The starting design is an 84-residue helical minibinder that lays its second and third helices against an HTH arsR-type domain-containing protein, with further contacts from its first helix.

Target sequence: MTKCDDFFRALSDETRQSILKMLERGQMCVCEIVRAFDVSQPTISHHLDILKRAGLIESERKGQNIYYSLNKNWFKECCCDFLSMFECCLDMVKTDKVAEKAKKIKQTARRTKKG

Starting binder sequence: PSLKEMIKLVKNEEFRKLALEFIRLFISFSSIFSKKQLKQLNKFIEVNIKVIEEVLKNEENKELKEFLKILKKYQKEVKKILKQ

Folding the sequences together gives this model.
């Protein structure tokens, strides 16, 4: 199992998706994030911890404040890893071979029944 | 996954939900992806569309018809982004 599995689980919550969307535009401190939501700061901090453990966000101290930012490279890596799992199927799109391969599967099954 | 496995996947409700959520998220964050990566997403959508169309030639399936409709909508959105 890779951290990419944790990535999709961390994204399964609407609040966490909204936090990530806010961070797409730039880094934010926790107080700025809390003001965007009608929930307590401990609740937002809990979501930030889940996102950080999944590698989706990073923190950086700037002066007296801690700022969070989207880990864009990890986000892209996990999305592309998901797509790569279907790499052999992607080749089928280029040649209209989906119908031909389906026909071959049906023909093979019929031949084995004759035996 | 093979063609046989892809047919099983598109028929699986959990896969259809995951695929739609993944595509929606990818589109939502499209600004961070390269054109090459967006083309990979378009190919993923196209594979699912073609597999579903092949299944629907041989059986009626309301869930797959609805899934196909949504996939075609998302593919149009991805193609618009790629033209920019």
């Amino acid at each position: 199992m890779t951290k990419c599995d944790d990535f999709f689980r961390a994204l399964s919550d609407e609040t966490r998706q909204s936090i990530l969307k806010m961070l797409e535009r730039g880094q934010m401190c926790v107080c700025e994030i809390v003001r965007a939501f009608d929930v307590s700061q401990p609740t937002i901090s809990h979501h930030l911890d889940i996102l950080k453990r999944a590698g989706l966000i990073e923190s950086e101290r700037k002066g007296q404040n801690i700022y969070y930012s989207l880990n864009k490279n990890w986000f892209k890596e996990c999305c592309c890893d998901f797509l790569s799992m279907f790499e052999c199927c992607l080749d089928m799109v280029k040649t209209d071979k989906v119908a031909e391969k389906a026909k071959k599967i049906k023909q093979t099954a019929r031949r084995t029944k004759k035996g | 996954p093979s063609l046989k496995e892809m047919i099983k996947l598109v028929k699986n409700e959990e896969f259809r939900k995951l695929a739609l959520e993944f595509i929606r998220l990818f589109i939502s964050f499209s600004s961070i992806f390269s054109k090459k990566q967006l083309k990979q997403l378009n190919k993923f959508i196209e594979v699912n569309i073609k597999v579903i169309e092949e299944v629907l030639k041989n059986e009626e399936n309301k869930e797959l018809k609805e899934f196909l409709k949504i996939l075609k909508k998302y593919q149009k959105e991805v193609k618009k982004i790629l033209k920019q």

The binder's Phe22, Phe26 and Phe44 gather around a hydrophobic patch formed by the target's Cys79, Phe82, Leu83 and Phe86. Nearby, the binder's Phe29, Ile32 and Phe33 meet the target's Phe75. Every structure and outcome here comes from computation, not experiment. Each variant carries mutations in the binder and is compared with the reference, the best design so far.

Problem: What happens if we change lysine 43 to arginine and glutamate 54 to alanine?

Solution: Predicted binding is about the same, so the starting design remains the reference. In the third helix, Arg43 trades a like-charge approach to target Lys94 for a salt bridge with target Glu87, while Ala54 gives up contact with target Ala99 and Ala102. Gain and loss may cancel.

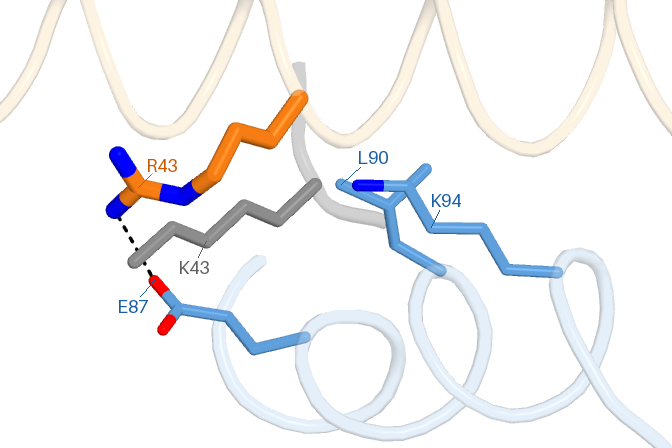
Lysine 43 to arginine, with the old side chain gray, the new one orange, and target Glu87, Leu90 and Lys94 blue. Here and below, any dashes link polar atoms that lie close in one sampled model; the text counts only contacts that most of the models share.

Problem: What about phenylalanine 29 to leucine with isoleucine 32 to phenylalanine?

Solution: The variant is predicted to bind worse and cannot be placed reliably. In the reference, both second-helix residues touch target Phe75. The replacements are still hydrophobic, which suggests that shape matters here too.

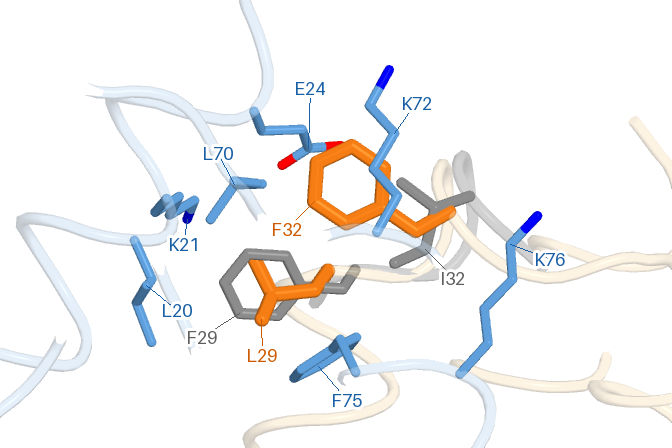
Phenylalanine 29 to leucine and isoleucine 32 to phenylalanine, near target Leu20, Lys72 and Phe75.

Problem: How does the binder respond to glutamate 21 to aspartate and lysine 50 to phenylalanine?

Solution: The modelled interface improves, and this becomes the reference. Asp21 loses the glutamate's hydrogen bond to target Gln17. Where Lys50 only grazes the target, Phe50 rests against its Val93 and Lys97. Added nonpolar contact may help, though neither mutation is tested alone.

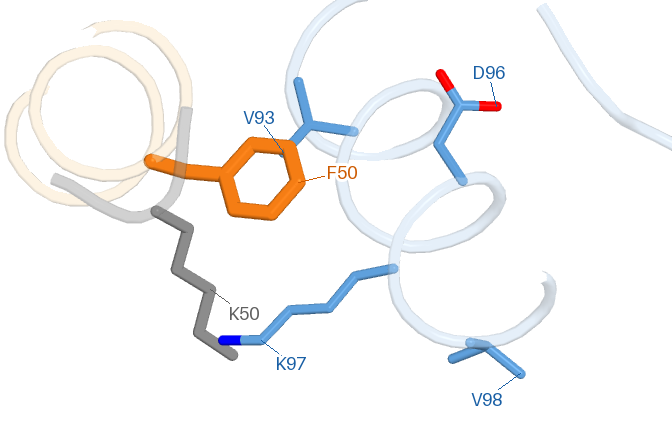
Lysine 50 to phenylalanine, beside target Val93, Lys97 and Val98.

Problem: Suppose we change phenylalanine 29 to tyrosine and leucine 41 to tyrosine?

Solution: This variant is predicted to bind far worse, with no dependable pose. Binder Phe29 normally lies against target Leu20, Leu70 and Phe75, and binder Leu41 against target Leu83. These greasy sites may lack room or partners for a hydroxyl.

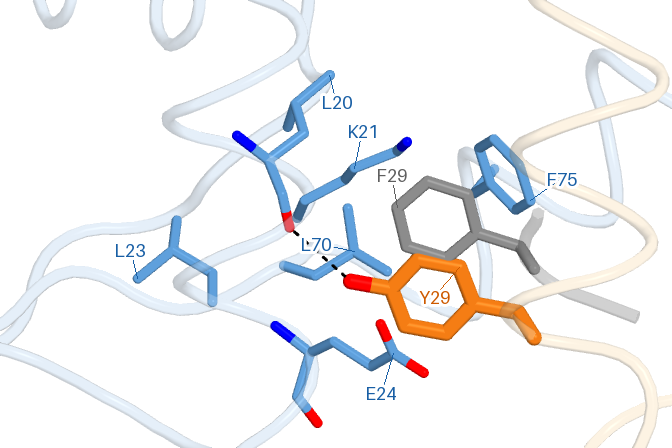
Phenylalanine 29 to tyrosine, among target Leu20, Leu70 and Phe75.

Problem: What follows from glutamine 40 to isoleucine and phenylalanine 44 to tyrosine?

Solution: The modelled interface deteriorates sharply, leaving the placement uncertain. Isoleucine cannot reproduce the hydrogen bond from binder Gln40 to target Glu87, and tyrosine would bring a polar group toward target Phe82, Leu83 and Phe86. Either could be responsible.

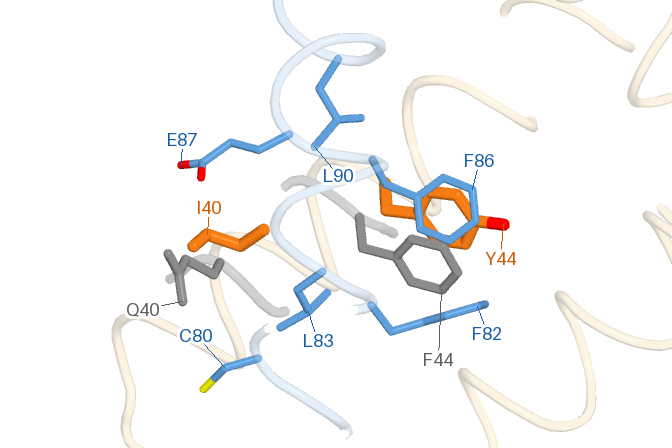
Glutamine 40 to isoleucine and phenylalanine 44 to tyrosine, near target Leu83, Phe86 and Glu87.

Problem: What if we combine leucine 3 to aspartate, leucine 41 to phenylalanine, lysine 43 to isoleucine and phenylalanine 44 to tyrosine?

Solution: The combination is predicted to bind much worse, and its contacts cannot be trusted. Tyr44 recurs from the previous variant, making it a suspect, but a bulkier Phe41 might also crowd target Leu83.

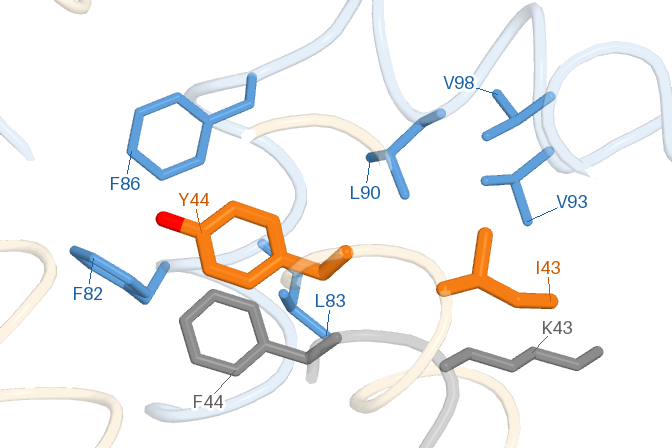
Phenylalanine 44 to tyrosine and lysine 43 to isoleucine, by target Phe82, Phe86 and Leu90.

Problem: How about proline 1 to methionine, methionine 6 to arginine, leucine 25 to aspartate and valine 47 to leucine?

Solution: Predicted binding is far worse, and no clear pose emerges. In the reference, binder Met6 touches target Phe86 and Cys89, and binder Leu25 touches target Leu11 and Phe75. Putting charges against these nonpolar partners is plausibly costly.

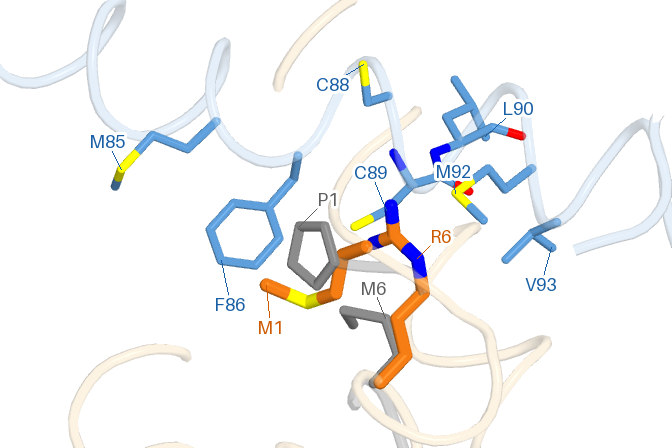
Proline 1 to methionine and methionine 6 to arginine, laid onto the reference pose near target Phe86 and Cys89.

Problem: And proline 1 to methionine, aspartate 21 to leucine, phenylalanine 22 to valine and serine 28 to arginine?

Solution: The modelled interface improves greatly, and all four mutations enter the reference. Met1 keeps proline's contact with target Cys89. Leu21 reaches target Phe8 and Leu11, where aspartate has no steady partner, and the smaller Val22 sits against target Phe8 and Phe82. Unlike the short serine, Arg28 forms a salt bridge with target Glu14 and hydrogen bonds with target Gln17 and Ser18. The second helix seems better matched to both nonpolar and polar surfaces, though the credit cannot be divided.

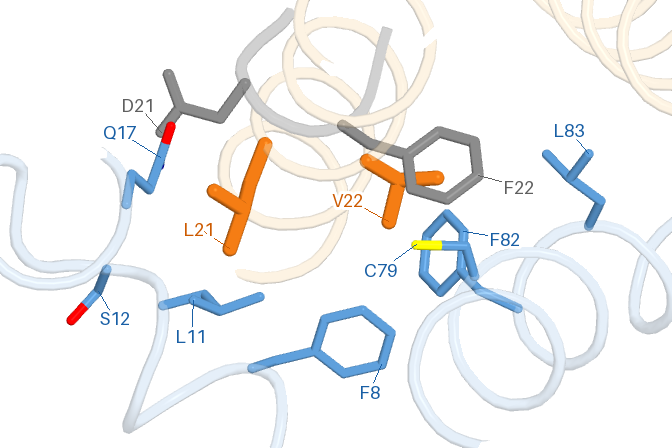
Aspartate 21 to leucine and phenylalanine 22 to valine, beside target Phe8, Leu11 and Phe82.

Problem: What comes of phenylalanine 33 to asparagine and phenylalanine 44 to histidine?

Solution: The variant is predicted to bind far worse and has no reliable placement. Binder Phe33, in a loop, normally covers target Phe75, Lys76 and Cys79, while binder Phe44 covers target Phe82, Leu83 and Phe86. Smaller, polar replacements probably cover these surfaces poorly.

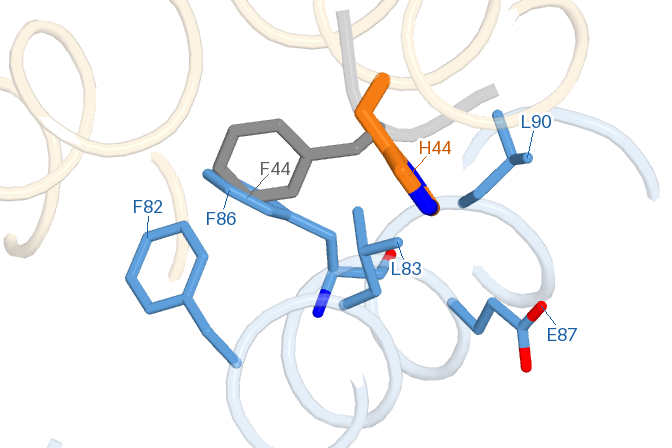
Phenylalanine 44 to histidine, near target Phe82, Leu83 and Phe86.

Problem: Where do phenylalanine 15 to methionine and isoleucine 32 to lysine lead?

Solution: The modelled interface deteriorates severely. Met15 only brushes target Phe82 and Phe86, which the ring packs against, and Lys32 brings a positive charge close to target Lys72. Lost packing and repulsion may both contribute.

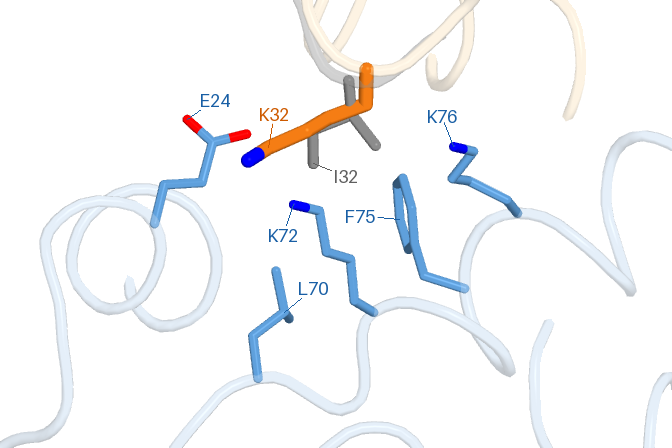
Isoleucine 32 to lysine, beside target Glu24, Lys72 and Phe75.

Problem: What do you expect from leucine 18 to glutamine and glutamine 40 to valine?

Solution: This pair is predicted to bind better and is carried into the reference. Gln18 keeps leucine's contacts with target Phe8 and Phe82. Val40 meets target Val93, whereas Gln40 hardly reaches the target. The contacts do not settle which mutation matters.

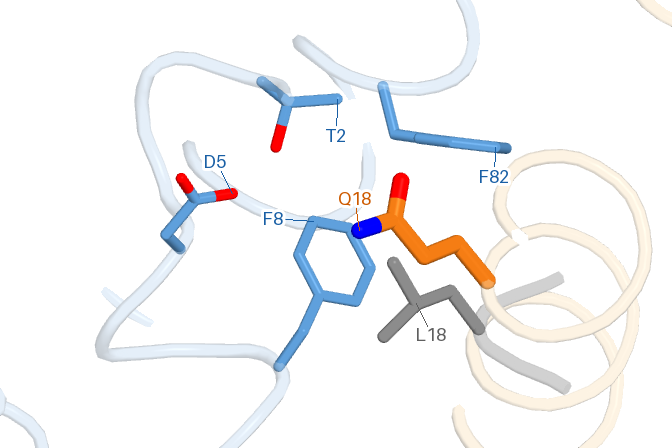
Leucine 18 to glutamine, near target Asp5, Phe8 and Phe82.

Problem: What about leucine 3 to valine, phenylalanine 26 to isoleucine, isoleucine 32 to leucine and phenylalanine 50 to leucine?

Solution: The modelled interface holds level, and the reference stays. Ile26 still touches target Cys79 and Leu83, and Leu32 still touches target Phe75 and Lys76. Binder positions 3 and 50 have no lasting contact before or after, so Phe50's earlier packing has already gone.

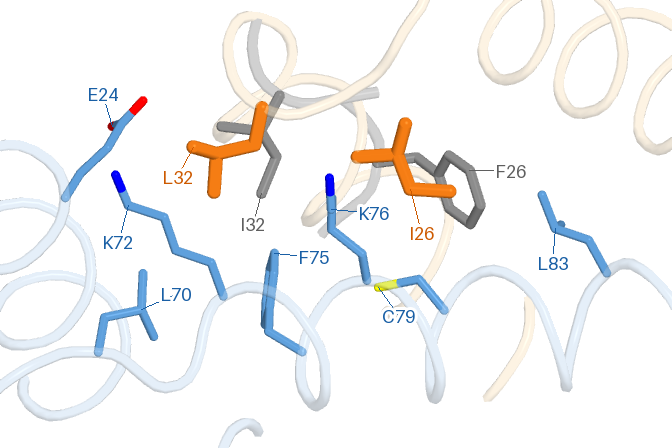
Phenylalanine 26 to isoleucine and isoleucine 32 to leucine, by target Phe75, Cys79 and Leu83.

Problem: Suppose we try phenylalanine 15 to isoleucine, phenylalanine 26 to tyrosine, leucine 41 to valine and lysine 43 to tyrosine?

Solution: The variant is predicted to bind worse. Ile15 loses target Phe82, Val41 scarcely reaches target Leu83, and Tyr26 keeps the old partners. New packing of Tyr43 on target Met92 and Ile105 apparently does not compensate.

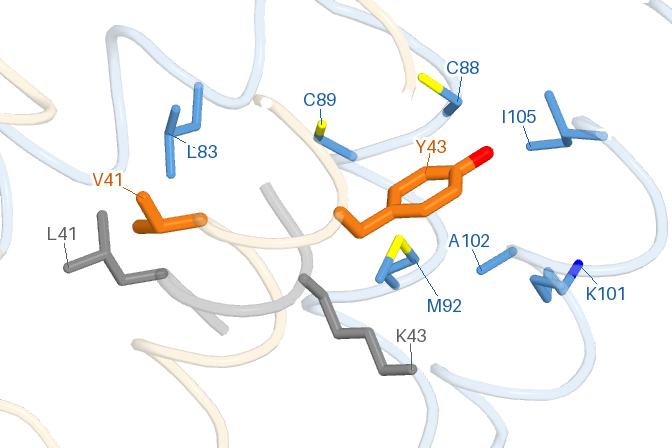
Lysine 43 to tyrosine and leucine 41 to valine, near target Leu83, Met92 and Ile105.

Problem: What happens with valine 40 to glutamine and leucine 41 to alanine?

Solution: Predicted binding is essentially unchanged, and the reference stands. Gln40 lets go of target Val93, and Ala41 only skims target Leu83, so neither contact seems essential. This hints that binder Gln18 contributes to the earlier gain.

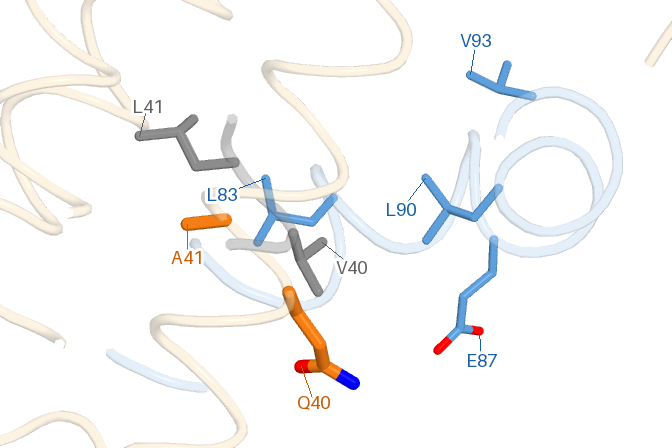
Valine 40 to glutamine and leucine 41 to alanine, beside target Leu83 and Val93.

Problem: How do leucine 21 to isoleucine, leucine 25 to phenylalanine, phenylalanine 44 to valine and phenylalanine 50 to tryptophan fare?

Solution: The modelled interface deteriorates greatly, with no trustworthy pose. In the reference, binder Leu25 nestles among target Phe7, Leu11, Gln17, Phe75 and Cys79. A ring may overfill that site, while Val44 may leave a gap beside target Phe86.

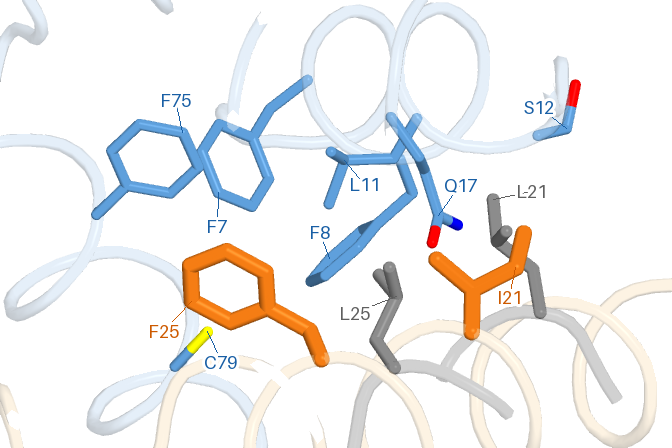
Leucine 25 to phenylalanine and leucine 21 to isoleucine, among target Phe7, Phe8 and Leu11.

Problem: What if we change glutamine 18 to leucine and valine 47 to leucine?

Solution: The result is predicted to bind worse. Leu18 keeps the same partners, but binder position 47 shifts from target Phe86 to target Leu90 and Val93. Binder Phe15 and Ala19 lose target Phe82, suggesting a disturbance beyond the mutated sites.

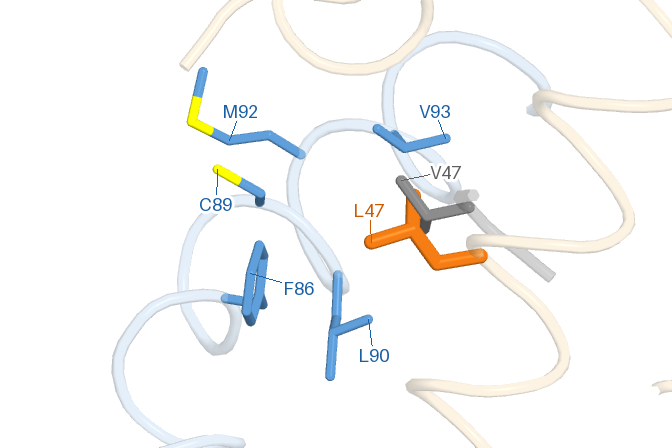
Valine 47 to leucine, near target Phe86, Leu90 and Val93.

Problem: And leucine 41 to alanine with phenylalanine 50 to asparagine?

Solution: The modelled interface is about as good as before, so the reference is kept. Ala41 again nearly loses target Leu83, and neither residue at binder position 50 holds a steady contact. Both positions appear tolerant of smaller side chains.

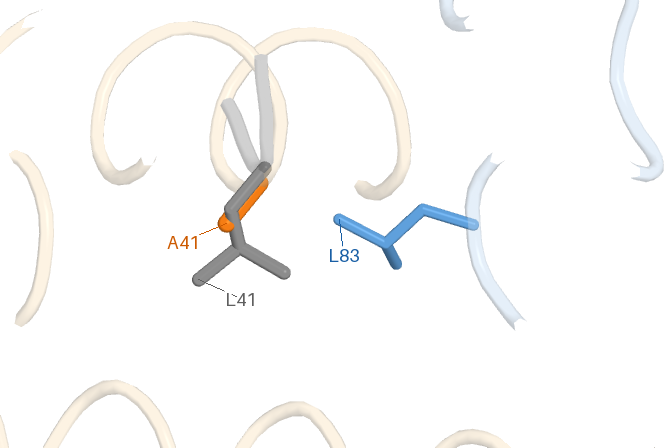
Leucine 41 to alanine, beside target Leu83.

Problem: What follows from glutamine 18 to valine, leucine 25 to methionine, arginine 28 to glutamine and lysine 43 to leucine?

Solution: The modelled interface deteriorates. Gln28 retains a backbone hydrogen bond with target Lys21 but lacks arginine's links to target Glu14, Gln17 and Ser18. Met25 loses target Phe7 and Cys79. These losses probably outweigh new contacts from Val18 to target Met1 and from Leu43 to target Met92.

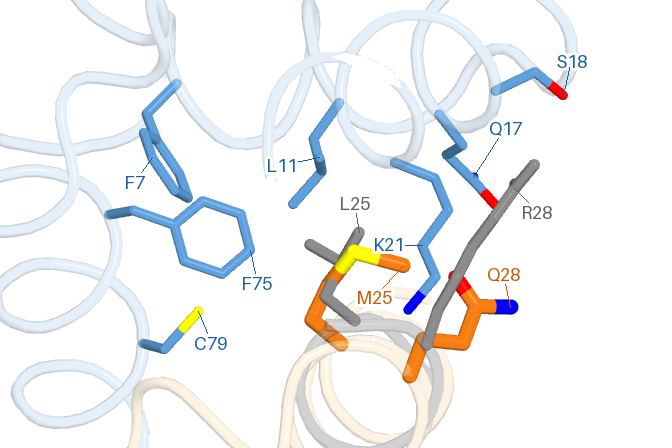
Leucine 25 to methionine and arginine 28 to glutamine, near target Phe7, Gln17 and Ser18.

Problem: What do you expect from glutamine 18 to leucine, serine 31 to glycine, glutamine 37 to arginine and lysine 57 to glutamate?

Solution: This variant is predicted to bind far worse. Gly31 drops the hydrogen bond to target Glu24 and may loosen the second helix. Leu18 and Arg37 keep the old partners, and binder position 57 has no steady one, so the contacts only partly explain so large a decline.

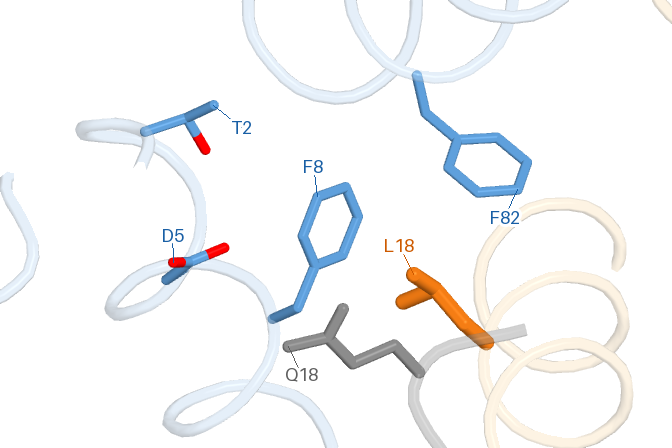
Glutamine 18 to leucine, beside target Phe8 and Phe82.

The best design overall is the reference that introduces Gln18 and Val40, retaining Met1, Leu21, Val22, Arg28 and Phe50 from earlier variants. It is predicted to bind far better than the start, with a confidently modelled interface.

Final binder sequence: MSLKEMIKLVKNEEFRKQALLVIRLFIRFSSIFSKKQLKVLNKFIEVNIFVIEEVLKNEENKELKEFLKILKKYQKEVKKILKQ

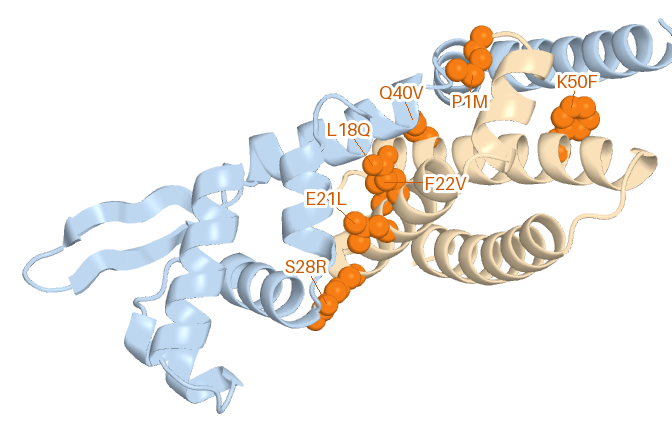
The final complex, with the target pale blue, the binder pale orange and side chains that differ from the start as orange spheres.

What, then, does this target want? The predictions favor closely fitted hydrophobic side chains: binder Leu21, Val22 and Leu25 over the target's Phe8 and Leu11 region, binder Phe29, Ile32 and Phe33 around target Phe75, and binder Phe15 and Phe44 against target Phe82 and Phe86. Alongside these, they favor polar partners, with binder Arg28 reaching target Glu14, Gln17 and Ser18, and binder Ser31 meeting target Glu24. Glutamine appears preferable at binder position 18, for reasons the contacts do not reveal.

The binder seems to tolerate isoleucine at 26, leucine at 32, glutamine at 40 and smaller residues at 41 and 50. Because the mutations come in groups, each warning is an inference, but the predictions argue against charges at binder positions 6, 25 and 32, polar groups at 29, 33 and 44, and marked changes of size at 25 and 44.